The target was a DUF7673 domain-containing protein from Pseudomonadaceae.

Target sequence: MGRSISATLAKALAYQLQRPAIVIAGEQALHRLIPVALRDSGQSRVIGRLLLNLYDGSAYPFDLTELRLLDLELFEDSLRVLMLDYSPEVNVHERVPNGTAIWQRLIALWAPAAVTK

Starting antibody Fv, numbered sequentially along each chain: VH: EVKLVESGGGLVKPGGSLKLSCAASGFTFSDYLMSWVRQSPEKRLEWVAEVWVILGKKYYPDTVTGRFTISRDNAKNILYLEMSSLRSEDTAMYYCTRDIDSDDSDRAFAYWGQGTLVTVSA VL: DILLTQSPASLSASVGETVTITCRASENVLKELAWYQQKQGKSPQLLVYNADNLFEGVPSRFSGSGSDTQFSLKINTLQPEDFGTYYCQHGLILPYTFGGGTKLEIK

In silico complex, binder last:
Amino acid sequence: MGRSISATLAKALAYQLQRPAIVIAGEQALHRLIPVALRDSGQSRVIGRLLLNLYDGSAYPFDLTELRLLDLELFEDSLRVLMLDYSPEVNVHERVPNGTAIWQRLIALWAPAAVTK
Amino acid sequence: EVKLVESGGGLVKPGGSLKLSCAASGFTFSDYLMSWVRQSPEKRLEWVAEVWVILGKKYYPDTVTGRFTISRDNAKNILYLEMSSLRSEDTAMYYCTRDIDSDDSDRAFAYWGQGTLVTVSA
Amino acid sequence: DILLTQSPASLSASVGETVTITCRASENVLKELAWYQQKQGKSPQLLVYNADNLFEGVPSRFSGSGSDTQFSLKINTLQPEDFGTYYCQHGLILPYTFGGGTKLEIK
């Protein structure tokens, strides 16, 4: 067997071939998730905090078990965005037109309150 | 059969105050984001306040921030708009509006009352 | 603030014609755009939300399209009750804003 080296290389090559489709699907999912995240619901909070985590993970930690609160379509879109962000060429907010204004709003809505002192 | 009925409008001098009310029926009031939208004599529409459901957060445009306060009484199914330091440019028909759905997945002003007229003049 | 520019500002048409009204946003609003109809002396009424979703009870001769910064409302086979003023409105980020309106008059 050369299966371990050959299989590892084949998987990496398959991912590289799939990457353009992953980017398209992920950006489309991101465009669907953003309006939901800017709303007033429990699902909006989950998606908003997920998008903040992808933007700055050290500033905005995220509890993965909150994904259980999402409707199936929103959960599937979240997975598409995670696939997109696995090896990002740019920060998540740079993939969206008007992204700086959108993430400023997401911070205002969903960032945890700062503990001062 | 969503029904929204505004009241409390009238004539007031600049610098004065008014409190508008909106009686709501035909839906579970506490489940919906509620807003106020106004229409000037020139027919320009302007959103002026919203109040959120779960966190009760309140938002306003810069044109009215610090002068207008939205509030809701979920026990009585009434939305309020307290207006102070009124100016001539606040003259408008004021509409109570309800969001399109209770899960807040789409944002639009789906239901409107008949409006209540506020006139601010010397 | 995001500016919405409607075209045309006014339009004359006959019953039975098909008309298109446009709305251009100064910044990208994704698909977060709604259309309203206001008849003289009445409150605005929602026609279309999320760019292309028809609100319940709205006749199928109305349709919306577009995304990002360019949006259209199309009215097929105009009926007498369709004359009035039409407004677009974005709901992506605060403040929400409305277009200046398009007055549709009978020719």

All structures and binding outcomes here were computed, not measured.

The first variant, VH W52V/Y59L, replaced Trp52, which lay against target Asp40, Leu109 and Trp110, and Tyr59, which met target Arg105. Compared with the starting design, the initial baseline, it was predicted to be much the weaker binder. It could not be placed reliably, perhaps because smaller aliphatic side chains could not cover the same surface as the rings.

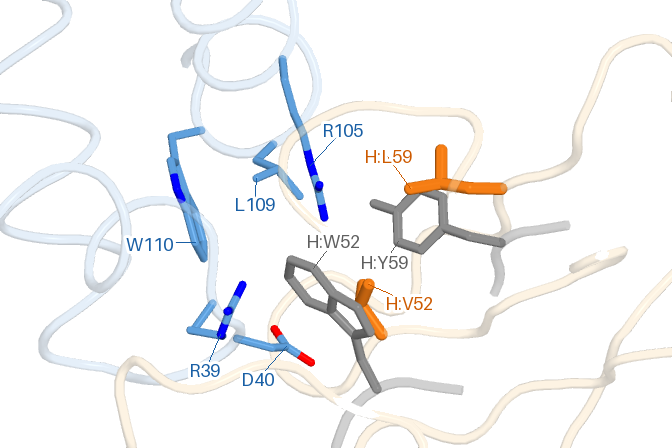
VH W52V/Y59L near target Asp40, Arg105, Leu109 and Trp110, with old side chains gray, new ones orange and target residues blue. Each close-up shows one of several predicted models, with close polar atoms joined by dashes; some don't hold up in repeat predictions, and the text doesn't count them.

VH D103Y/S105G changed Asp103, which had no stable contact, and Ser105, which grazed target Arg39. The prediction classed it as roughly affinity-neutral, and the baseline stayed. Tyr103 found no steady partner and Gly105 only brushed target Pro35, Val36 and Arg39, while VH Trp52 lost contact with target Trp110. Neither mutated position seemed to contribute much at this stage.

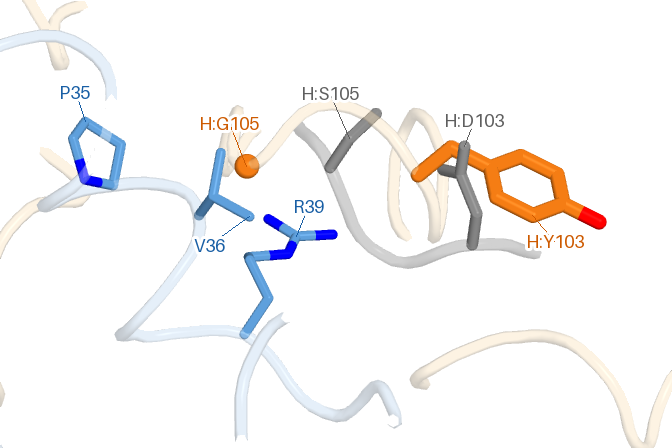
VH D103Y/S105G near target Pro35, Val36 and Arg39.

VH E50Q/VL L94H altered two neighbours of target Arg105: Glu50 scarcely reached it, and Leu94 rested against it. Modelled binding moved downward. No dependable pose emerged; losing either a negative charge or a nonpolar contact beside the arginine could have been responsible.

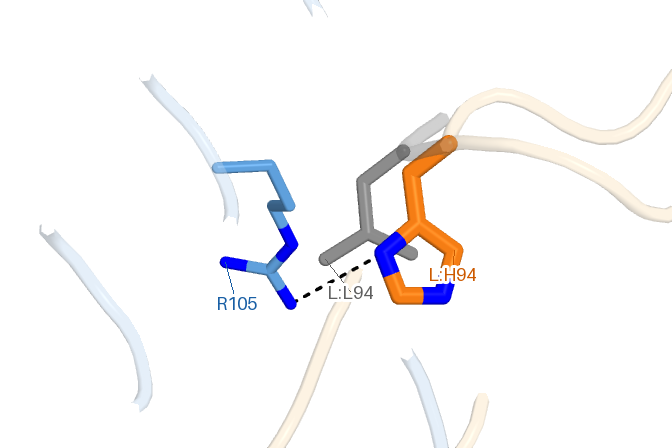
VL L94H beside target Arg105.

VH W52N/VL E27H replaced the tryptophan lying against target Asp40, Leu109 and Trp110, and the glutamate hydrogen-bonded to target Asn98. With these mutations, predicted binding appeared greatly diminished. The pose was uncertain. A second large drop without VH Trp52 suggested that its broad ring mattered, although it had not been changed alone.

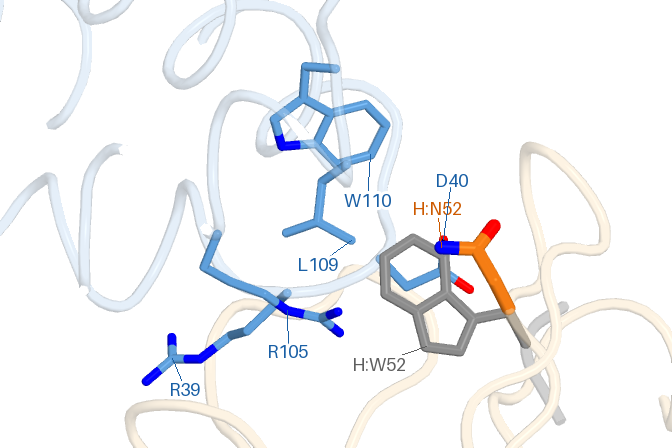
VH W52N near target Asp40, Leu109 and Trp110.

VH S105N/VL L30E changed the serine grazing target Arg39 and the leucine seated on target His31 and Ile34. This variant was computed to bind more weakly than the baseline. Its placement was unresolved, but putting a carboxylate against nonpolar Ile34 would plausibly be costly.

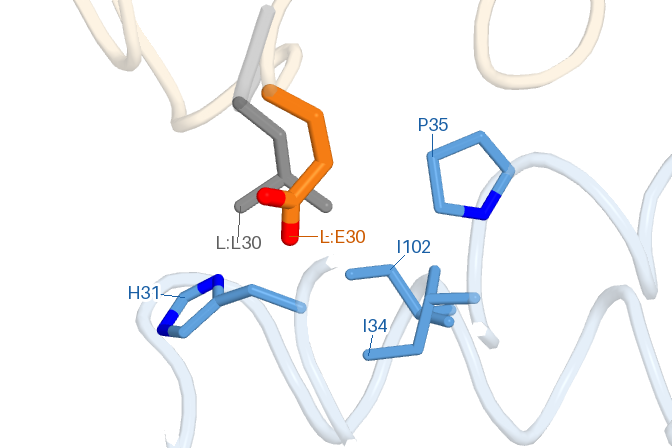
VL L30E near target His31, Ile34 and Pro35.

In VH I54R/L55N/D104Y, the outgoing Ile54 contacted target Ser41, while Leu55 and Asp104 just reached target Trp110 and Arg39, respectively. The set was predicted to be affinity-enhancing and became the baseline. Arg54 lay against target Asp40 and Ser41, with a backbone hydrogen bond to Asp40, which Asn55 grazed. Tyr104 covered target Arg39 and Asp40. That arginine also gained a backbone hydrogen bond with VH Ser105 and lost its packing with VH Arg107. A more positive binder surface around the target's aspartate may have helped.

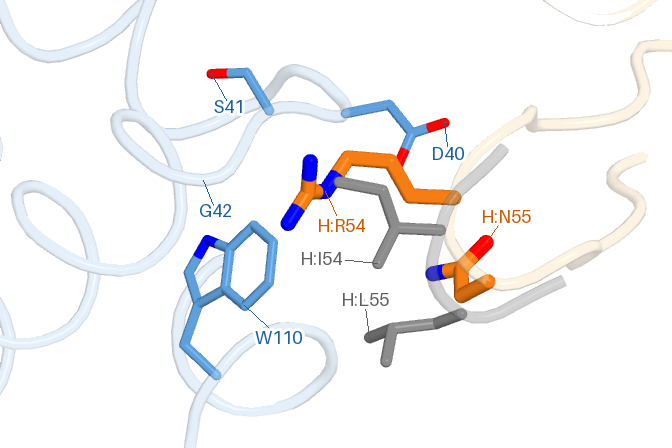
VH I54R/L55N near target Asp40, Ser41 and Trp110.

VH Y104W/VL E27Q/L92Y altered the tyrosine on target Arg39 and Asp40, the glutamate bonded to target Asn98, and the leucine on target Leu38. Per the model, binding moved sharply downward. With no trustworthy pose, the cause remained open, although two enlarged side chains might have crowded the interface.

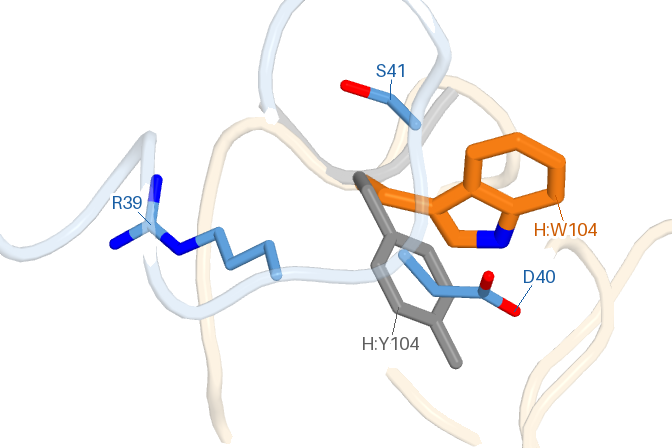
VH Y104W laid onto the earlier design's pose, near target Arg39, Asp40 and Ser41.

VH W52N/VL E27H/L30T removed Trp52 from target Arg39, Asp40 and Leu109, Glu27 from target Asn98, and Leu30 from target His31, Ile34 and Pro35. With all three mutations present, modelled binding appeared severely diminished. No reliable complex resulted, consistent with a loss of nonpolar surface from both chains.

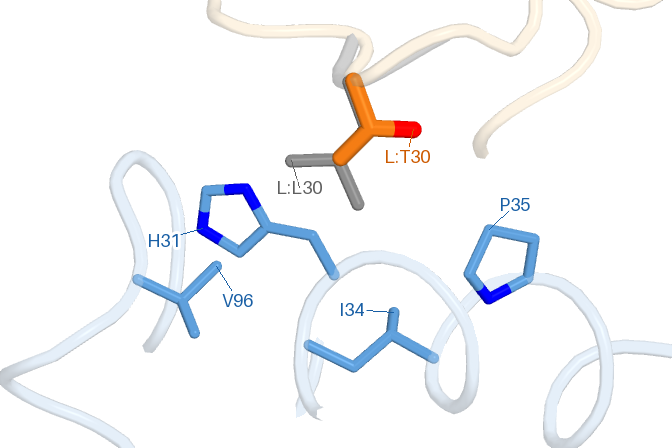
VL L30T laid onto the earlier design's pose, near target His31, Ile34 and Pro35.

VH L33V/VL I93L changed Leu33, which lacked a steady contact, and Ile93, which skimmed target Leu38, Asn98, Ala101 and Ile102. The variant was the stronger predicted binder and became the baseline. Val33 grazed target Asp40, and Leu93 settled against target Ala101, Ile102 and Arg105. Leucine's different branching probably fitted this helix better, though the two mutations were not separated.

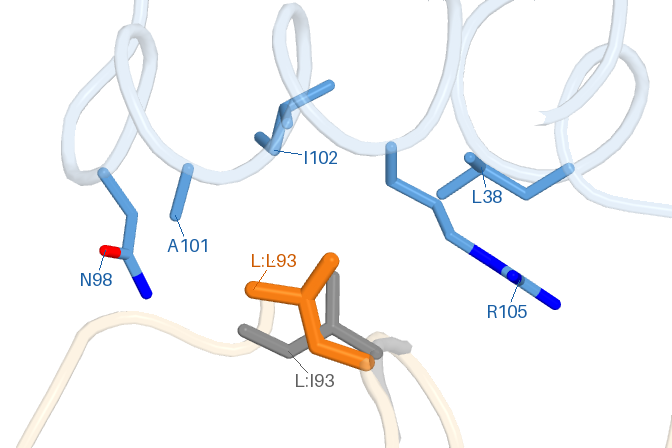
VL I93L near target Ala101, Ile102 and Arg105.

Next came VH Y104W/VL N28M/E32Y. Tyr104 now lay against target Val36 and Leu74 and hydrogen-bonded to target Asp71. Asn28 touched target Pro97, and Glu32 met target Pro35 and formed a salt bridge with target Arg39. The computed classification was strongly affinity-reducing. The pose was undetermined, but the loss of tyrosine's hydroxyl and glutamate's charge offered likely explanations.

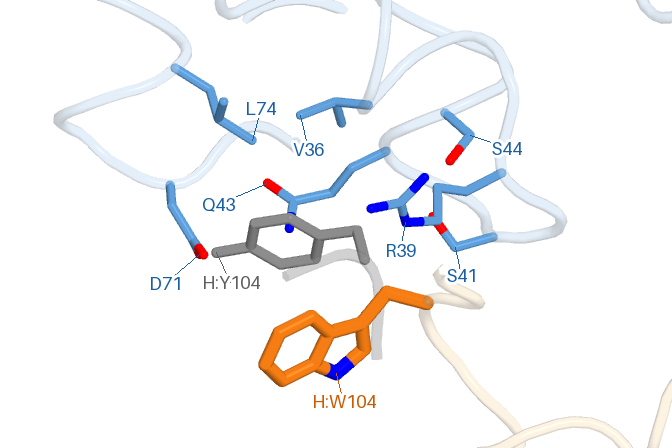
VH Y104W near target Val36, Arg39, Asp71 and Leu74.

VH V53H/N55K changed two residues at target Asp40: Val53 made a backbone hydrogen bond to it, and Asn55 brushed it. Predicted binding moved far below the baseline. The antibody adopted a different pose in which neither new residue held a contact, suggesting that the altered CDR-H2 no longer fitted the target loop.

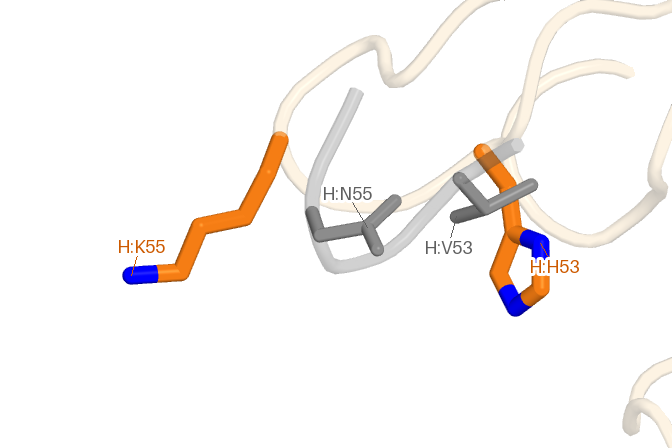
VH V53H/N55K with the old binder laid onto the new pose and no target residue close enough to draw.

VH N55F/VL G91F replaced that same lightly engaged asparagine and a glycine with no lasting target contact. Binding appeared enhanced in the model, and this variant became the baseline. Phe55 made a backbone hydrogen bond to target Asp40 and spread across target Ser41, Gly42, Arg45 and Trp110. VH Trp52 gained packing with target Trp110, as did VH Lys57 with target Leu109. The Phe55 ring probably filled unused space; Phe91 made no steady contact, but could have acted indirectly.

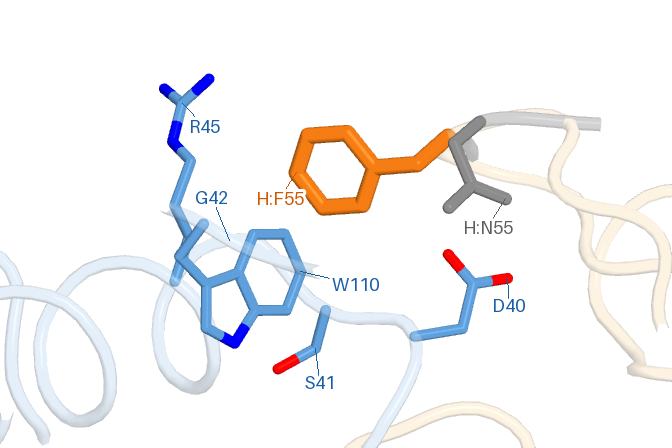
VH N55F near target Asp40, Ser41, Gly42, Arg45 and Trp110.

VH V33L/Y104H reverted Val33, by now against target Asp40, and replaced Tyr104, which contacted target Val36, Gln43 and Leu74 and hydrogen-bonded with target Arg39 and Asp71. The model classed the pair as affinity-reducing. Leu33 lost contact and His104 rested only on target Asp40, although VH Lys57 gained a hydrogen bond to the backbone of target Leu109. Histidine probably could not reproduce tyrosine's reach toward Asp71.

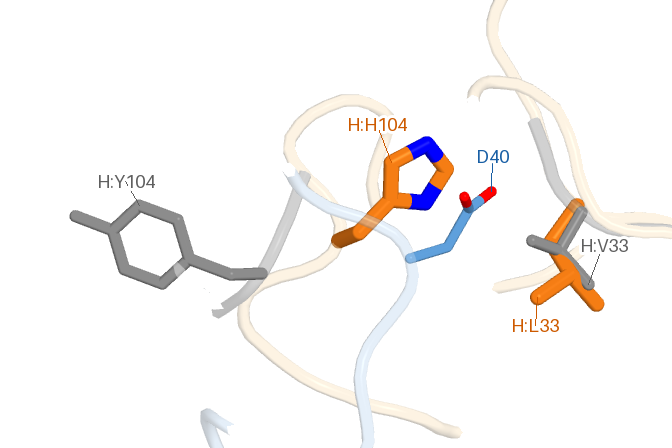
VH V33L/Y104H near target Asp40, with the old binder laid onto the new pose.

VH S105Y/VL L92V changed the serine with a backbone hydrogen bond to target Arg39 and a leucine now only skimming target Leu38, Asn98 and Ile102. Computed binding moved steeply downward. Tyr105 hydrogen-bonded to target Asp71 and Val92 met target Ile102. However, VH Tyr104 lost its packing against Asp71, VL Leu93 its packing against target Arg105, and VL Asn28 its backbone bond to target Asn98. The new contacts apparently displaced more useful ones.

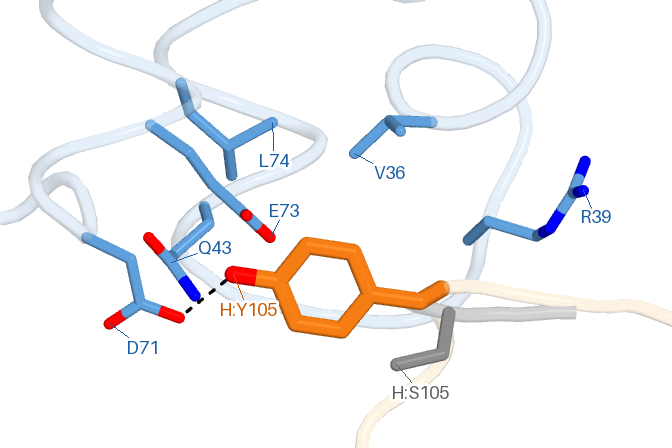
VH S105Y near target Arg39, Asp71 and Leu74.

VH F55Y/VL L94Y put tyrosines in place of Phe55, on target Ser41, Gly42, Arg45 and Trp110, and Leu94, on target Arg105. In their presence, predicted binding appeared diminished. Tyr55 kept every contact but Gly42. Tyr94 added a hydrogen bond to Arg105, but VH Tyr59 lost that arginine and VL Asn28 lost its backbone bond to target Asn98. These losses may have outweighed the gain.

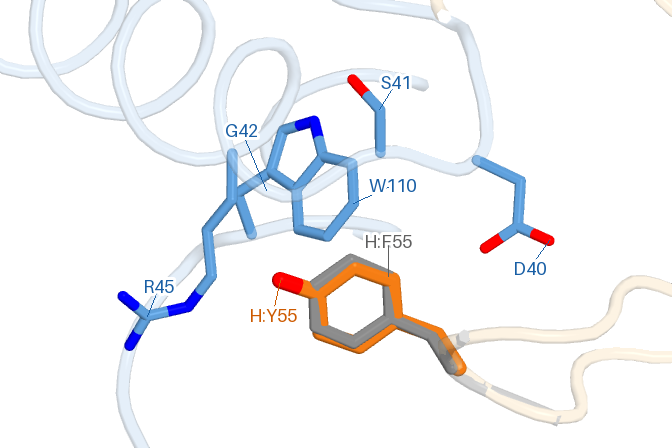
VH F55Y near target Ser41, Gly42, Arg45 and Trp110.

VH F55Y/R107E combined the same change to Phe55 with replacement of Arg107, which lay against target Arg39. Relative to the baseline, it was predicted to be by far the weaker binder. Tyr55 again lost target Gly42, and Glu107 hardly reached Arg39. No salt bridge appeared, so the opposite charge may have been poor compensation for lost packing.

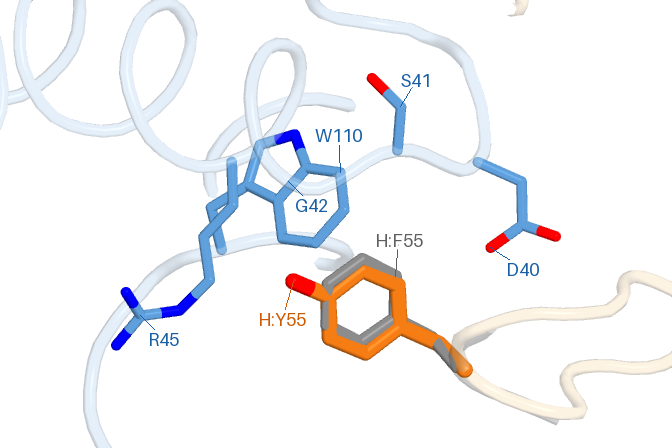
VH F55Y beside target Asp40, Gly42, Arg45 and Trp110.

The best design carried VH L33V/I54R/L55F/D104Y and VL G91F/I93L, and was predicted to bind far better than the start, with a confidently modelled interface.

Final sequence: VH: EVKLVESGGGLVKPGGSLKLSCAASGFTFSDYVMSWVRQSPEKRLEWVAEVWVRFGKKYYPDTVTGRFTISRDNAKNILYLEMSSLRSEDTAMYYCTRDIDSDYSDRAFAYWGQGTLVTVSA VL: DILLTQSPASLSASVGETVTITCRASENVLKELAWYQQKQGKSPQLLVYNADNLFEGVPSRFSGSGSDTQFSLKINTLQPEDFGTYYCQHFLLLPYTFGGGTKLEIK

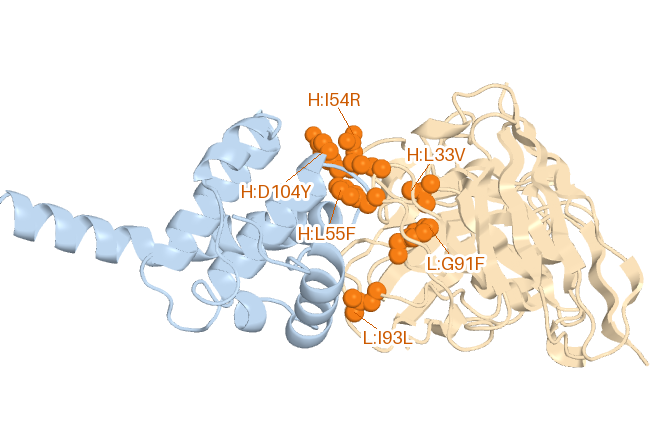
The final complex, with the target pale blue, the binder pale orange and side chains that differ from the start as orange spheres.

Because mutations came in groups, the preferences at single positions remained inferences. Around the target's Arg39–Ser41 loop, the predictions favored three particular aromatics: VH Trp52 and Phe55, both reaching target Trp110, and VH Tyr104, hydrogen-bonding to target Asp71. VH Val53, Arg54, Phe55 and Ser105 supplied backbone hydrogen bonds to this loop, VH Val33 and Arg107 added packing, and acidic VL Glu32 paired with target Arg39.

On the target's helices, the predictions favored leucines at VL 30, 93 and 94, along with VH Tyr59, while polar VL Glu27 and Asn28 held target Asn98. They disfavored variants that shrank VH Trp52, made VL Leu30 polar, exchanged VH Phe55 or Tyr104 for other rings, or gained a hydrogen bond at the expense of established packing.